# Fitting a nanobody to a bacterial aspartic protease

A phenylalanine sits on a loop of our target, a bacterial clan AA aspartic protease, beside strands that mix oily and charged side chains. This patch is where our nanobody is modelled to bind.

Target sequence: MITGTVNPDREATISLPLRGPDEREQEIEAVIDTGFNGFLTLPPAVIMALDLAFIGRGRAILANGSEDLFDIHEATVDWGDQTLSVEAEAADADPLVGTALLYGHDLRIHMVDGGVVTIARLTA

Starting nanobody: DVQLQESGGGSVQAGGSLTLSCTASGLIYDIIRIGWYRQAPGKERELIATIGVTGAFYYKDSVQGRFIITRDNTGDNTKSTVTLQMNRLKPEDTAVYYCNTKFLEPGLDTWGQGTRVTVSS

Co-folded model of the target and the binder:
């Protein structure tokens, strides 16, 4: 089970341990975003510090109809009692956890200042 | 476990097109990427294209613009099908093409049996 808190900006947050090659490690605070359908976003500084490998690009269609491409890196995360290999989208903003990582879990948020956030794996 | 079924290989003349297909079934929720590798005689196996479950993509430079990887989720959430449309084929594209799946849990990669593509000049 993963636990977190609601921050002063009324966002549900969790602490997420990350690993890169050569035993590089960093723990980040990530915002739970059920409107984000990917796994994880990370700022470029974290990607560089952990030396996360480039694995491809994602595509966003802008309001003017043009494409914006963004880099994707492989990140190893400690997700409860599991170690997972996930796609991390490079974004110069606070880290997000999306529904691709939340899938198969029960998310509960006590939506008050300092409220408890819990993420528990649903069994078959 | 995940089962992979590949299809679509064969022989074509240079300039031609082929479409490869890889269908993964079983515990597909743990798959994060499906990709195509190829191995020409006497060469190392090389990654040529991938597509992630969120639509992330990669193309090796030598196939960029000629090959198109797509994910087809036509209503069957027990399977994940990925196609590789190969256009403007060249003799140097001759190889055995392998489908590969990458999982959330590291170290569980699954490979297909390979499908032969032959491009004659």
């Amino acid at each position: 089970m993963i636990t977190g808190t609601v921050n002063p900006d009324r966002e549900a947050t969790i602490s997420l341990p990350l690993r890169g090659p050569d035993e590089r490690e960093q723990e980040i605070e990530a915002v739970i975003d059920t409107g984000f359908n990917g796994f994880l976003t990370l700022p470029p500084a974290v990607i560089m510090a952990l030396d996360l490998a480039f694995i491809g690009r994602g595509r966003a269609i802008l309001a003017n109809g043009s494409e914006d491409l963004f880099d994707i890196h492989e990140a190893t995360v400690d997700w409860g009692d599991q170690t997972l290999s996930v796609e991390a989208e490079a974004a110069d903003a606070d880290p997000l956890v999306g529904t691709a990582l939340l899938y198969g879990h029960d998310l509960r948020i006590h939506m008050v200042d300092g409220g408890v956030v819990t993420i528990a794996r649903l069994t078959a | 476990d995940v089962q992979l079924q590949e299809s679509g290989g064969g022989s074509v003349q240079a300039g031609g097109s082929l479409t490869l297909s890889c269908t993964a079934s079983g515990l597909i929720y743990d798959i994060i990427r499906i990709g195509w590798y190829r191995q020409a005689p006497g060469k190392e196996r090389e990654l040529i294209a991938t597509i992630g479950v969120t639509g992330a993509f990669y193309y090796k430079d030598s196939v960029q613009g000629r090959f198109i990887i797509t994910r087809d989720n036509t209503g069957d959430n027990t399977k994940s099908t990925v196609t590789l449309q190969m256009n403007r084929l060249k003799p140097e594209d001759t190889a055995v093409y392998y489908c590969n799946t990458k999982f959330l849990e590291p170290g569980l990669d699954t490979w297909g049996q390979g499908t032969r593509v032959t491009v004659s000049s």

Every structure here is computed, and each substitution's effect is inferred from those predictions rather than measured. Residues are numbered sequentially along each chain, without an antibody numbering scheme.

At the start, binder Ile32 (CDR1), Val53 (CDR2) and Leu104 (CDR3) gather around target Phe39, while binder Arg33 forms salt bridges with target Glu74 and Glu87. Each trial alters the working design, the best one so far.

## Trial 1: Leu104Met

Q: Is predicted binding better after Leu104Met, or not?

A: Better, yes, and Met104 is kept. Like leucine, it rests against target Phe39 and Leu84 and shares a backbone hydrogen bond with Ser85. Binder Thr54 loses its hydrogen bond to target Glu87. The contacts don't explain the gain, though flexible methionine may fit the oily patch more comfortably.

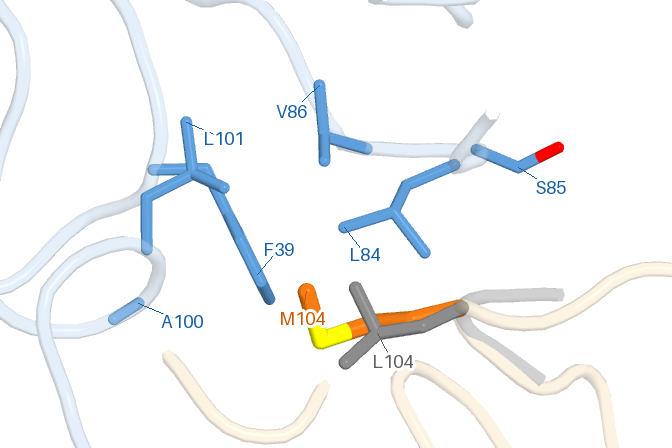
Leu104Met (old side chain gray, new orange) near target Phe39, Leu84 and Ser85 (blue). In every panel, a dashed line is a polar contact in that particular model; the text goes by what most predictions agree on, which may be fewer bonds.

## Trial 2: Pro106Val

Q: Assume Pro106Val is introduced. Is binding predicted to drop?

A: Yes, it is predicted to drop, so Pro106 stays. In the working design this CDR3 proline only grazes target Thr83, whereas valine lies against Thr83, Leu84 and Ser85. Binder Thr54 also regains its bond to target Glu87. Proline's rigidity may be worth more than the added contact.

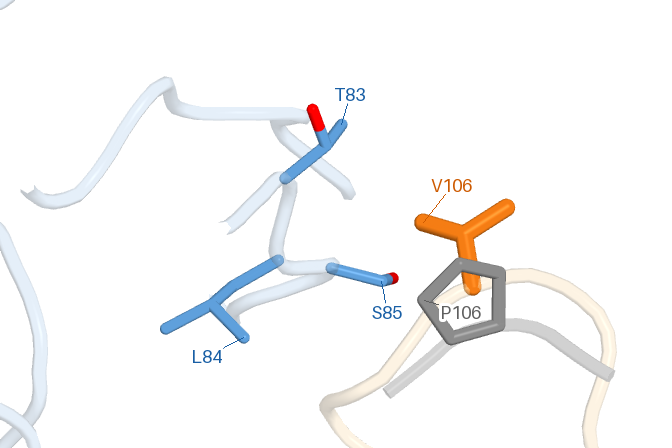
Pro106Val beside target Thr83, Leu84 and Ser85.

## Trial 3: Phe57Tyr

Q: Does Phe57Tyr give better predicted affinity than the working design has?

A: No, far poorer predicted affinity. Binder Phe57, in CDR2, lies against target Arg57, Arg59 and Leu69 and bonds backbone to backbone with Arg57. Tyrosine hydrogen-bonds to Arg59 but loses the other partners. Its hydroxyl may draw the residue away from the strand.

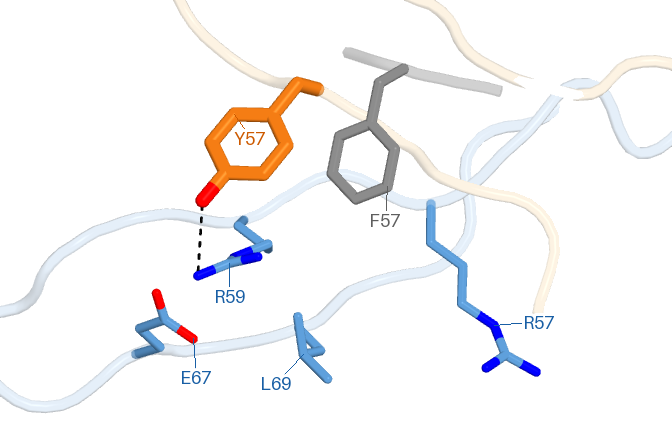
Phe57Tyr with target Arg57, Arg59 and Leu69.

## Trial 4: Ile32Phe

Q: Where does Ile32Phe stand relative to the working design?

A: Behind it in predicted binding. Isoleucine touches target Phe39, and the ring adds Glu74, Ser85, Val86 and Glu87. Other contacts appear elsewhere, but binder Arg33 loses its salt bridge to target Glu74, and binder Phe57 lets go of target Arg57. The bulky ring seems to displace its neighbours.

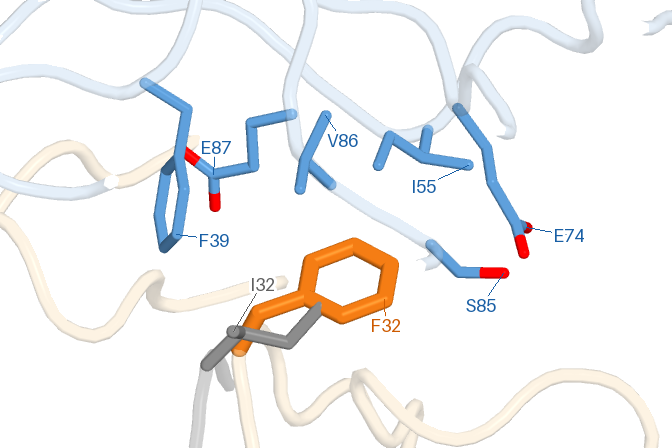
Ile32Phe among target Phe39, Glu74, Ser85, Val86 and Glu87.

## Trial 5: Phe103Met

Q: Might Phe103Met be expected to bind more poorly?

A: No, it is expected to bind better, and Met103 is carried forward. Both residues merely brush target Ser85 from CDR3, so the contacts offer no explanation.

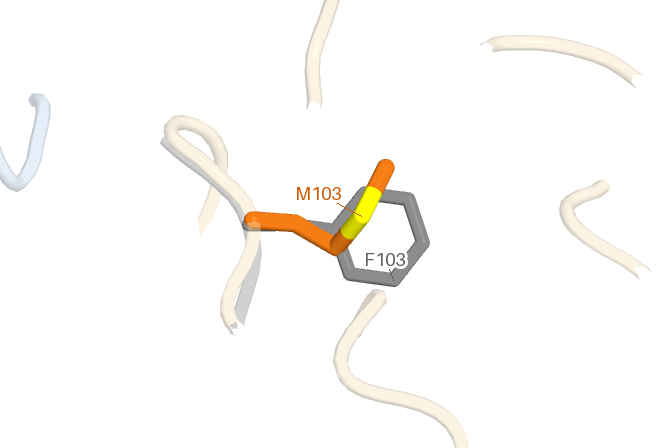
Phe103Met, with no target residue close enough to draw.

## Trial 6: Gly52Ser

Q: True or false: Gly52Ser would boost predicted affinity.

A: False; predicted affinity goes down. This CDR2 glycine scarcely reaches target Glu87, while serine hydrogen-bonds to it. The bond may not repay the cost of stripping water from the carboxylate or constraining the loop.

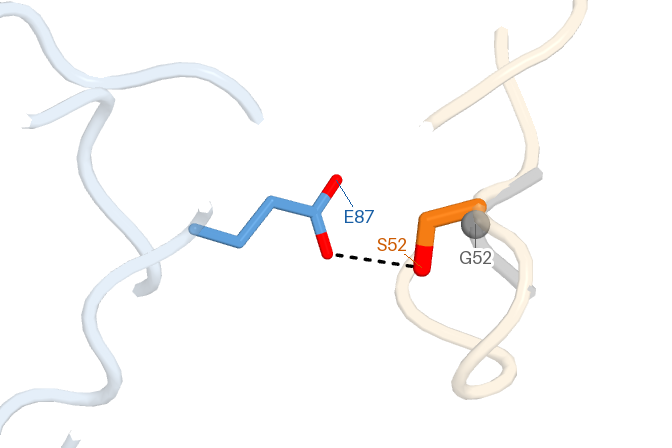
Gly52Ser next to target Glu87.

## Trial 7: Phe57Ile

Q: Is predicted binding better after Phe57Ile, or not?

A: It is predicted to be far worse. Isoleucine keeps the backbone bond to target Arg57 but gives up the packing against Arg57, Arg59 and Leu69. Together with the tyrosine result, this suggests a need for a flat, wholly nonpolar ring.

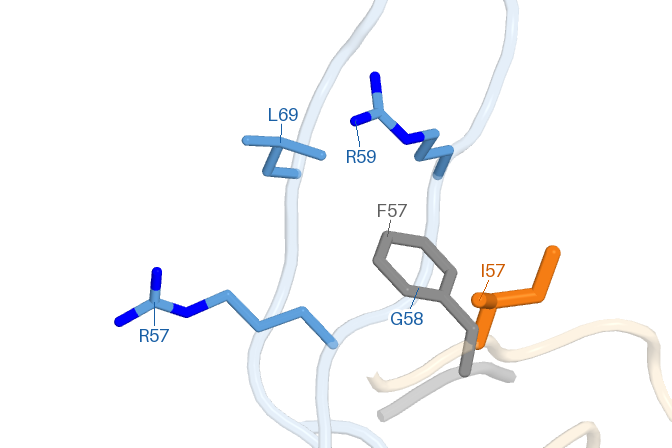
Phe57Ile with target Arg57, Gly58, Arg59 and Leu69.

## Trial 8: Tyr29Gly + Ala56Ser

Q: Suppose Tyr29Gly + Ala56Ser is introduced. Is binding predicted to drop?

A: No, it is predicted to stay about level, and neither substitution is kept. Binder position 29, in CDR1, loses a faint contact with target Tyr103. In CDR2, Ser56 retains alanine's contact with target Ile72 and adds a hydrogen bond to Glu87. Binder Arg33 loses its salt bridge to target Glu74. The effects may cancel, or each may be small.

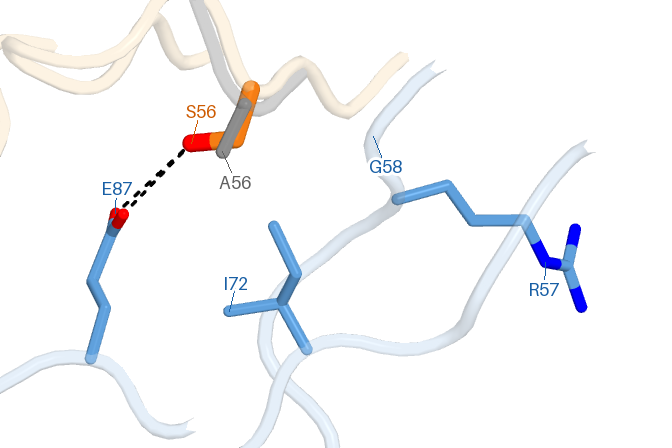
Ala56Ser near target Ile72 and Glu87.

## Trial 9: Met104Leu

Q: Does Met104Leu improve on the working design's predicted affinity?

A: No, predicted affinity is poorer. Leucine holds on to target Leu84 and the Ser85 backbone but now misses Phe39, and binder Ile32 slips off target Ser85. This reversal supports the preference for methionine in trial 1.

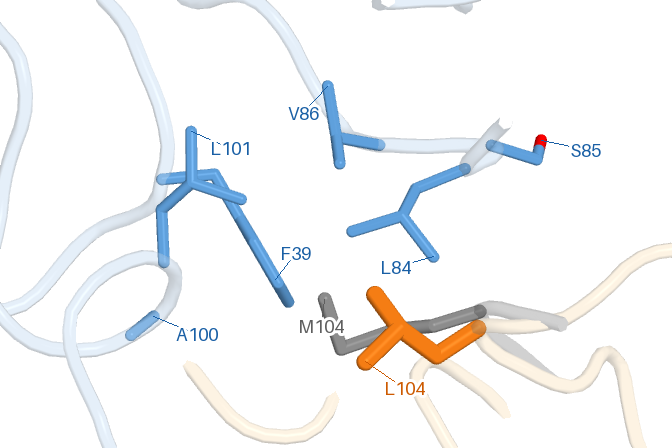
Met104Leu near target Phe39, Leu84 and Ser85.

## Trial 10: Thr54Lys

Q: How does Thr54Lys compare with the working design?

A: It falls behind in predicted binding. This CDR2 threonine sits against target Gly38, and lysine reaches Asn37 too, but binder Arg33 loses its salt bridge to target Glu87. A larger side chain may sit awkwardly against this target loop.

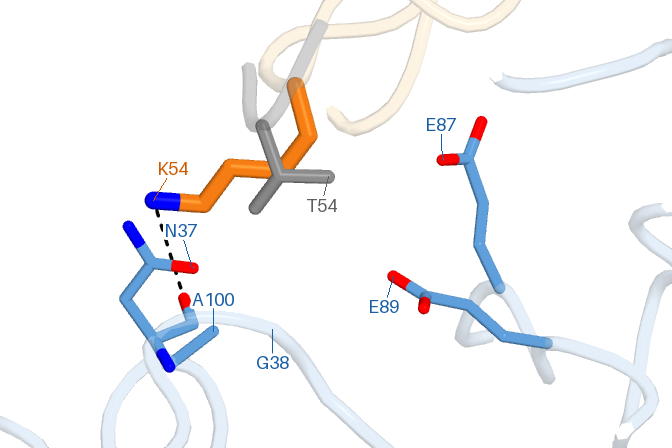
Thr54Lys with target Asn37, Gly38 and Glu87.

## Trial 11: Ile32Leu + Ala56Gly

Q: Might Ile32Leu + Ala56Gly be expected to bind more poorly?

A: No, better binding is expected, and both substitutions are kept. Binder Leu32 retains target Phe39 and Ser85 and adds Val86 and Glu87, extending its reach without a ring's bulk. Binder Gly56 only skims target Ile72, where alanine made firm contact, and binder Phe57 loses target Leu69. Since the substitutions arrive together, neither can claim the credit.

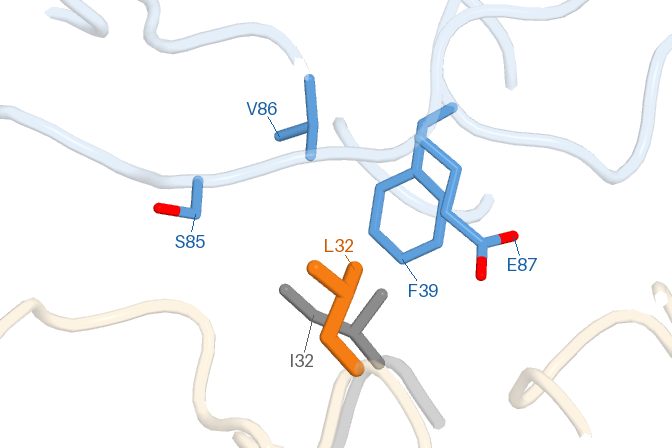
Ile32Leu among target Phe39, Ser85, Val86 and Glu87.

## Trial 12: Asp30Arg

Q: True or false: Asp30Arg would raise predicted affinity.

A: True, predicted affinity rises, and Arg30 joins the working design. The CDR1 aspartate has no lasting contact, and arginine only brushes target Gln82 and Leu84. Elsewhere, binder Thr54 settles against target Asn37, and binder Glu105 against target Leu84. The benefit may be indirect, or a positive charge may suit a site bearing several glutamates.

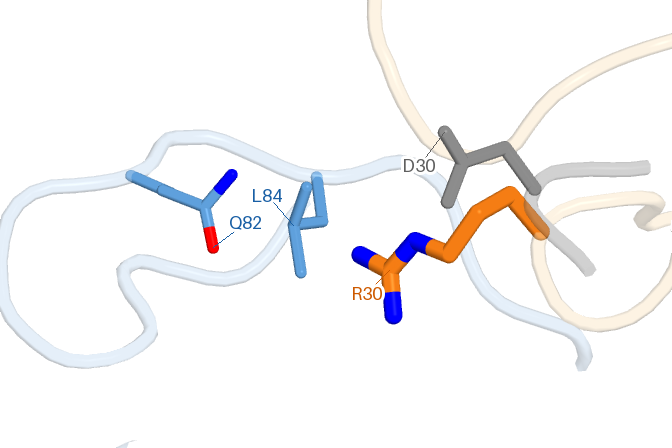
Asp30Arg near target Gln82 and Leu84.

## Trial 13: Thr50Arg

Q: Is predicted binding better after Thr50Arg, or not?

A: It is predicted to be worse. This CDR2 threonine hardly meets target Ile55, while arginine leans on it and hydrogen-bonds to its backbone. However, the newly gained contacts of binder Thr54 and Glu105 vanish, suggesting that the long side chain shifts the nanobody.

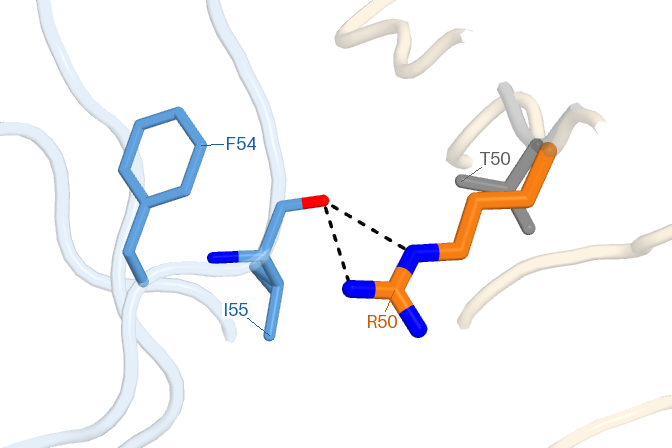
Thr50Arg beside target Phe54 and Ile55.

## Trial 14: Thr54His

Q: Assume Thr54His is introduced. Is binding predicted to drop?

A: Yes, a drop is predicted. Histidine keeps threonine's contact with target Asn37, bonds to its backbone and reaches Gly38, while binder Phe57 regains target Leu69. These gains don't explain the decline, but as with lysine, the smaller threonine is preferred.

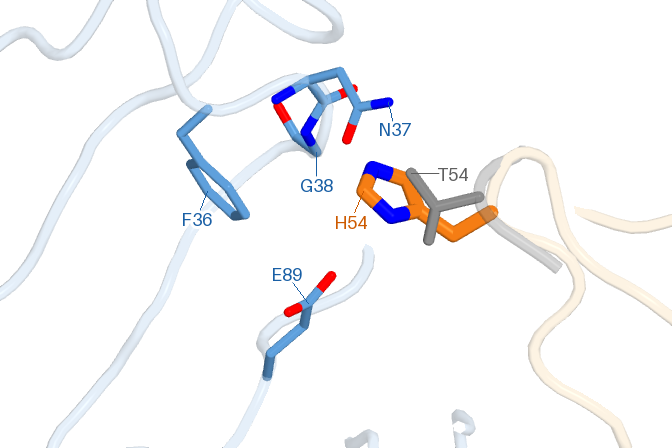
Thr54His beside target Asn37 and Gly38.

## Trial 15: Glu105Leu

Q: Does Glu105Leu give better predicted affinity than the working design has?

A: No, far poorer predicted affinity. The CDR3 glutamate rests on target Leu84, seemingly a natural partner for leucine, yet the variant cannot be placed reliably on the target. Glutamate may support the loop's shape or charge balance, but there are no trustworthy new contacts to judge by.

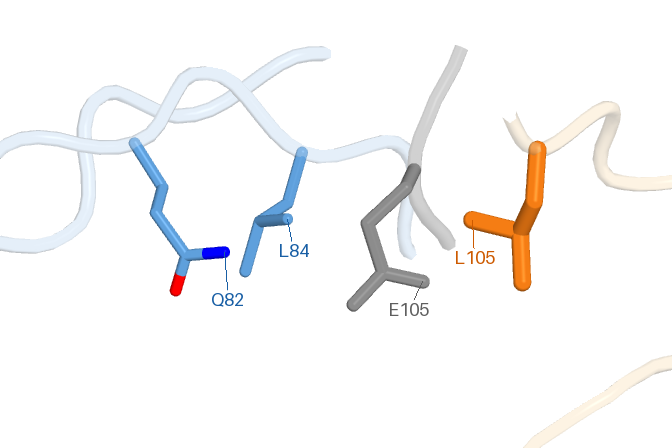
Glu105Leu laid onto the earlier design's pose, near target Gln82 and Leu84.

## Trial 16: Gly52Lys

Q: Where does Gly52Lys stand relative to the working design?

A: Behind it in predicted binding. Where glycine just grazes target Glu87, lysine presses against Ile55, Ile72 and Glu87 and bonds to the Ile55 backbone. Binder Thr54 and Glu105 lose target Asn37 and Leu84, respectively. With serine also disfavored, this position seems best left without a side chain.

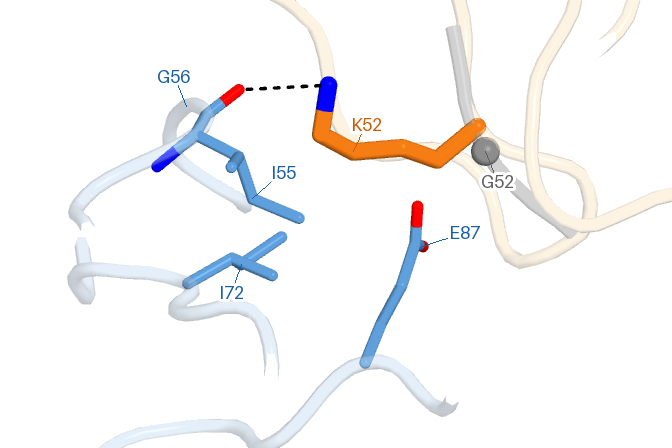
Gly52Lys among target Ile55, Ile72 and Glu87.

## What this target wants

The best design carries Asp30Arg + Ile32Leu + Ala56Gly + Phe103Met + Leu104Met. It is predicted to bind far better than the start, with a confidently modelled interface.

Final nanobody: DVQLQESGGGSVQAGGSLTLSCTASGLIYRILRIGWYRQAPGKERELIATIGVTGGFYYKDSVQGRFIITRDNTGDNTKSTVTLQMNRLKPEDTAVYYCNTKMMEPGLDTWGQGTRVTVSS

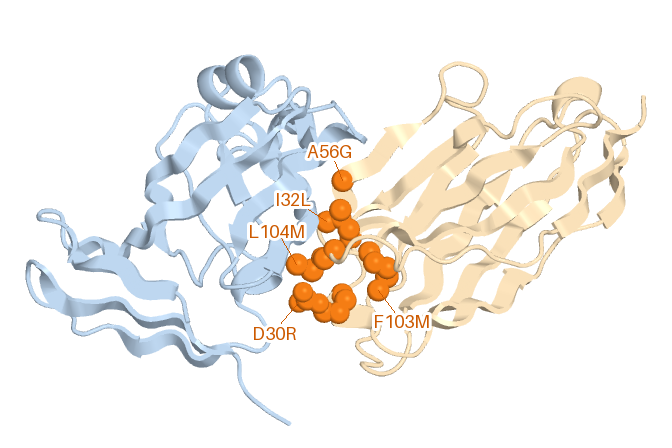
The final complex, target pale blue and binder pale orange, with side chains that differ from the start as orange spheres.

The predictions favor nonaromatic, oily side chains around target Phe39, supplied by binder Leu32, Val53 and Met104. Backbone hydrogen bonds tie binder Met104 to target Ser85 and binder Phe57 to target Arg57, where phenylalanine does far better than tyrosine or isoleucine.

Around this core, binder Lys102 forms a salt bridge with target Glu74, binder Arg33 lies against target Ile55 and Glu87, and binder Tyr29 meets target Tyr103. The predictions also favor the binder's Arg30, Met103, Pro106 and especially Glu105.

They discourage a bulky ring at binder position 32 and larger replacements for Thr50, Gly52 and Thr54. Extra contacts alone are a poor guide here: none of the substitutions that forms a new hydrogen bond improves predicted binding, and several cost contacts elsewhere.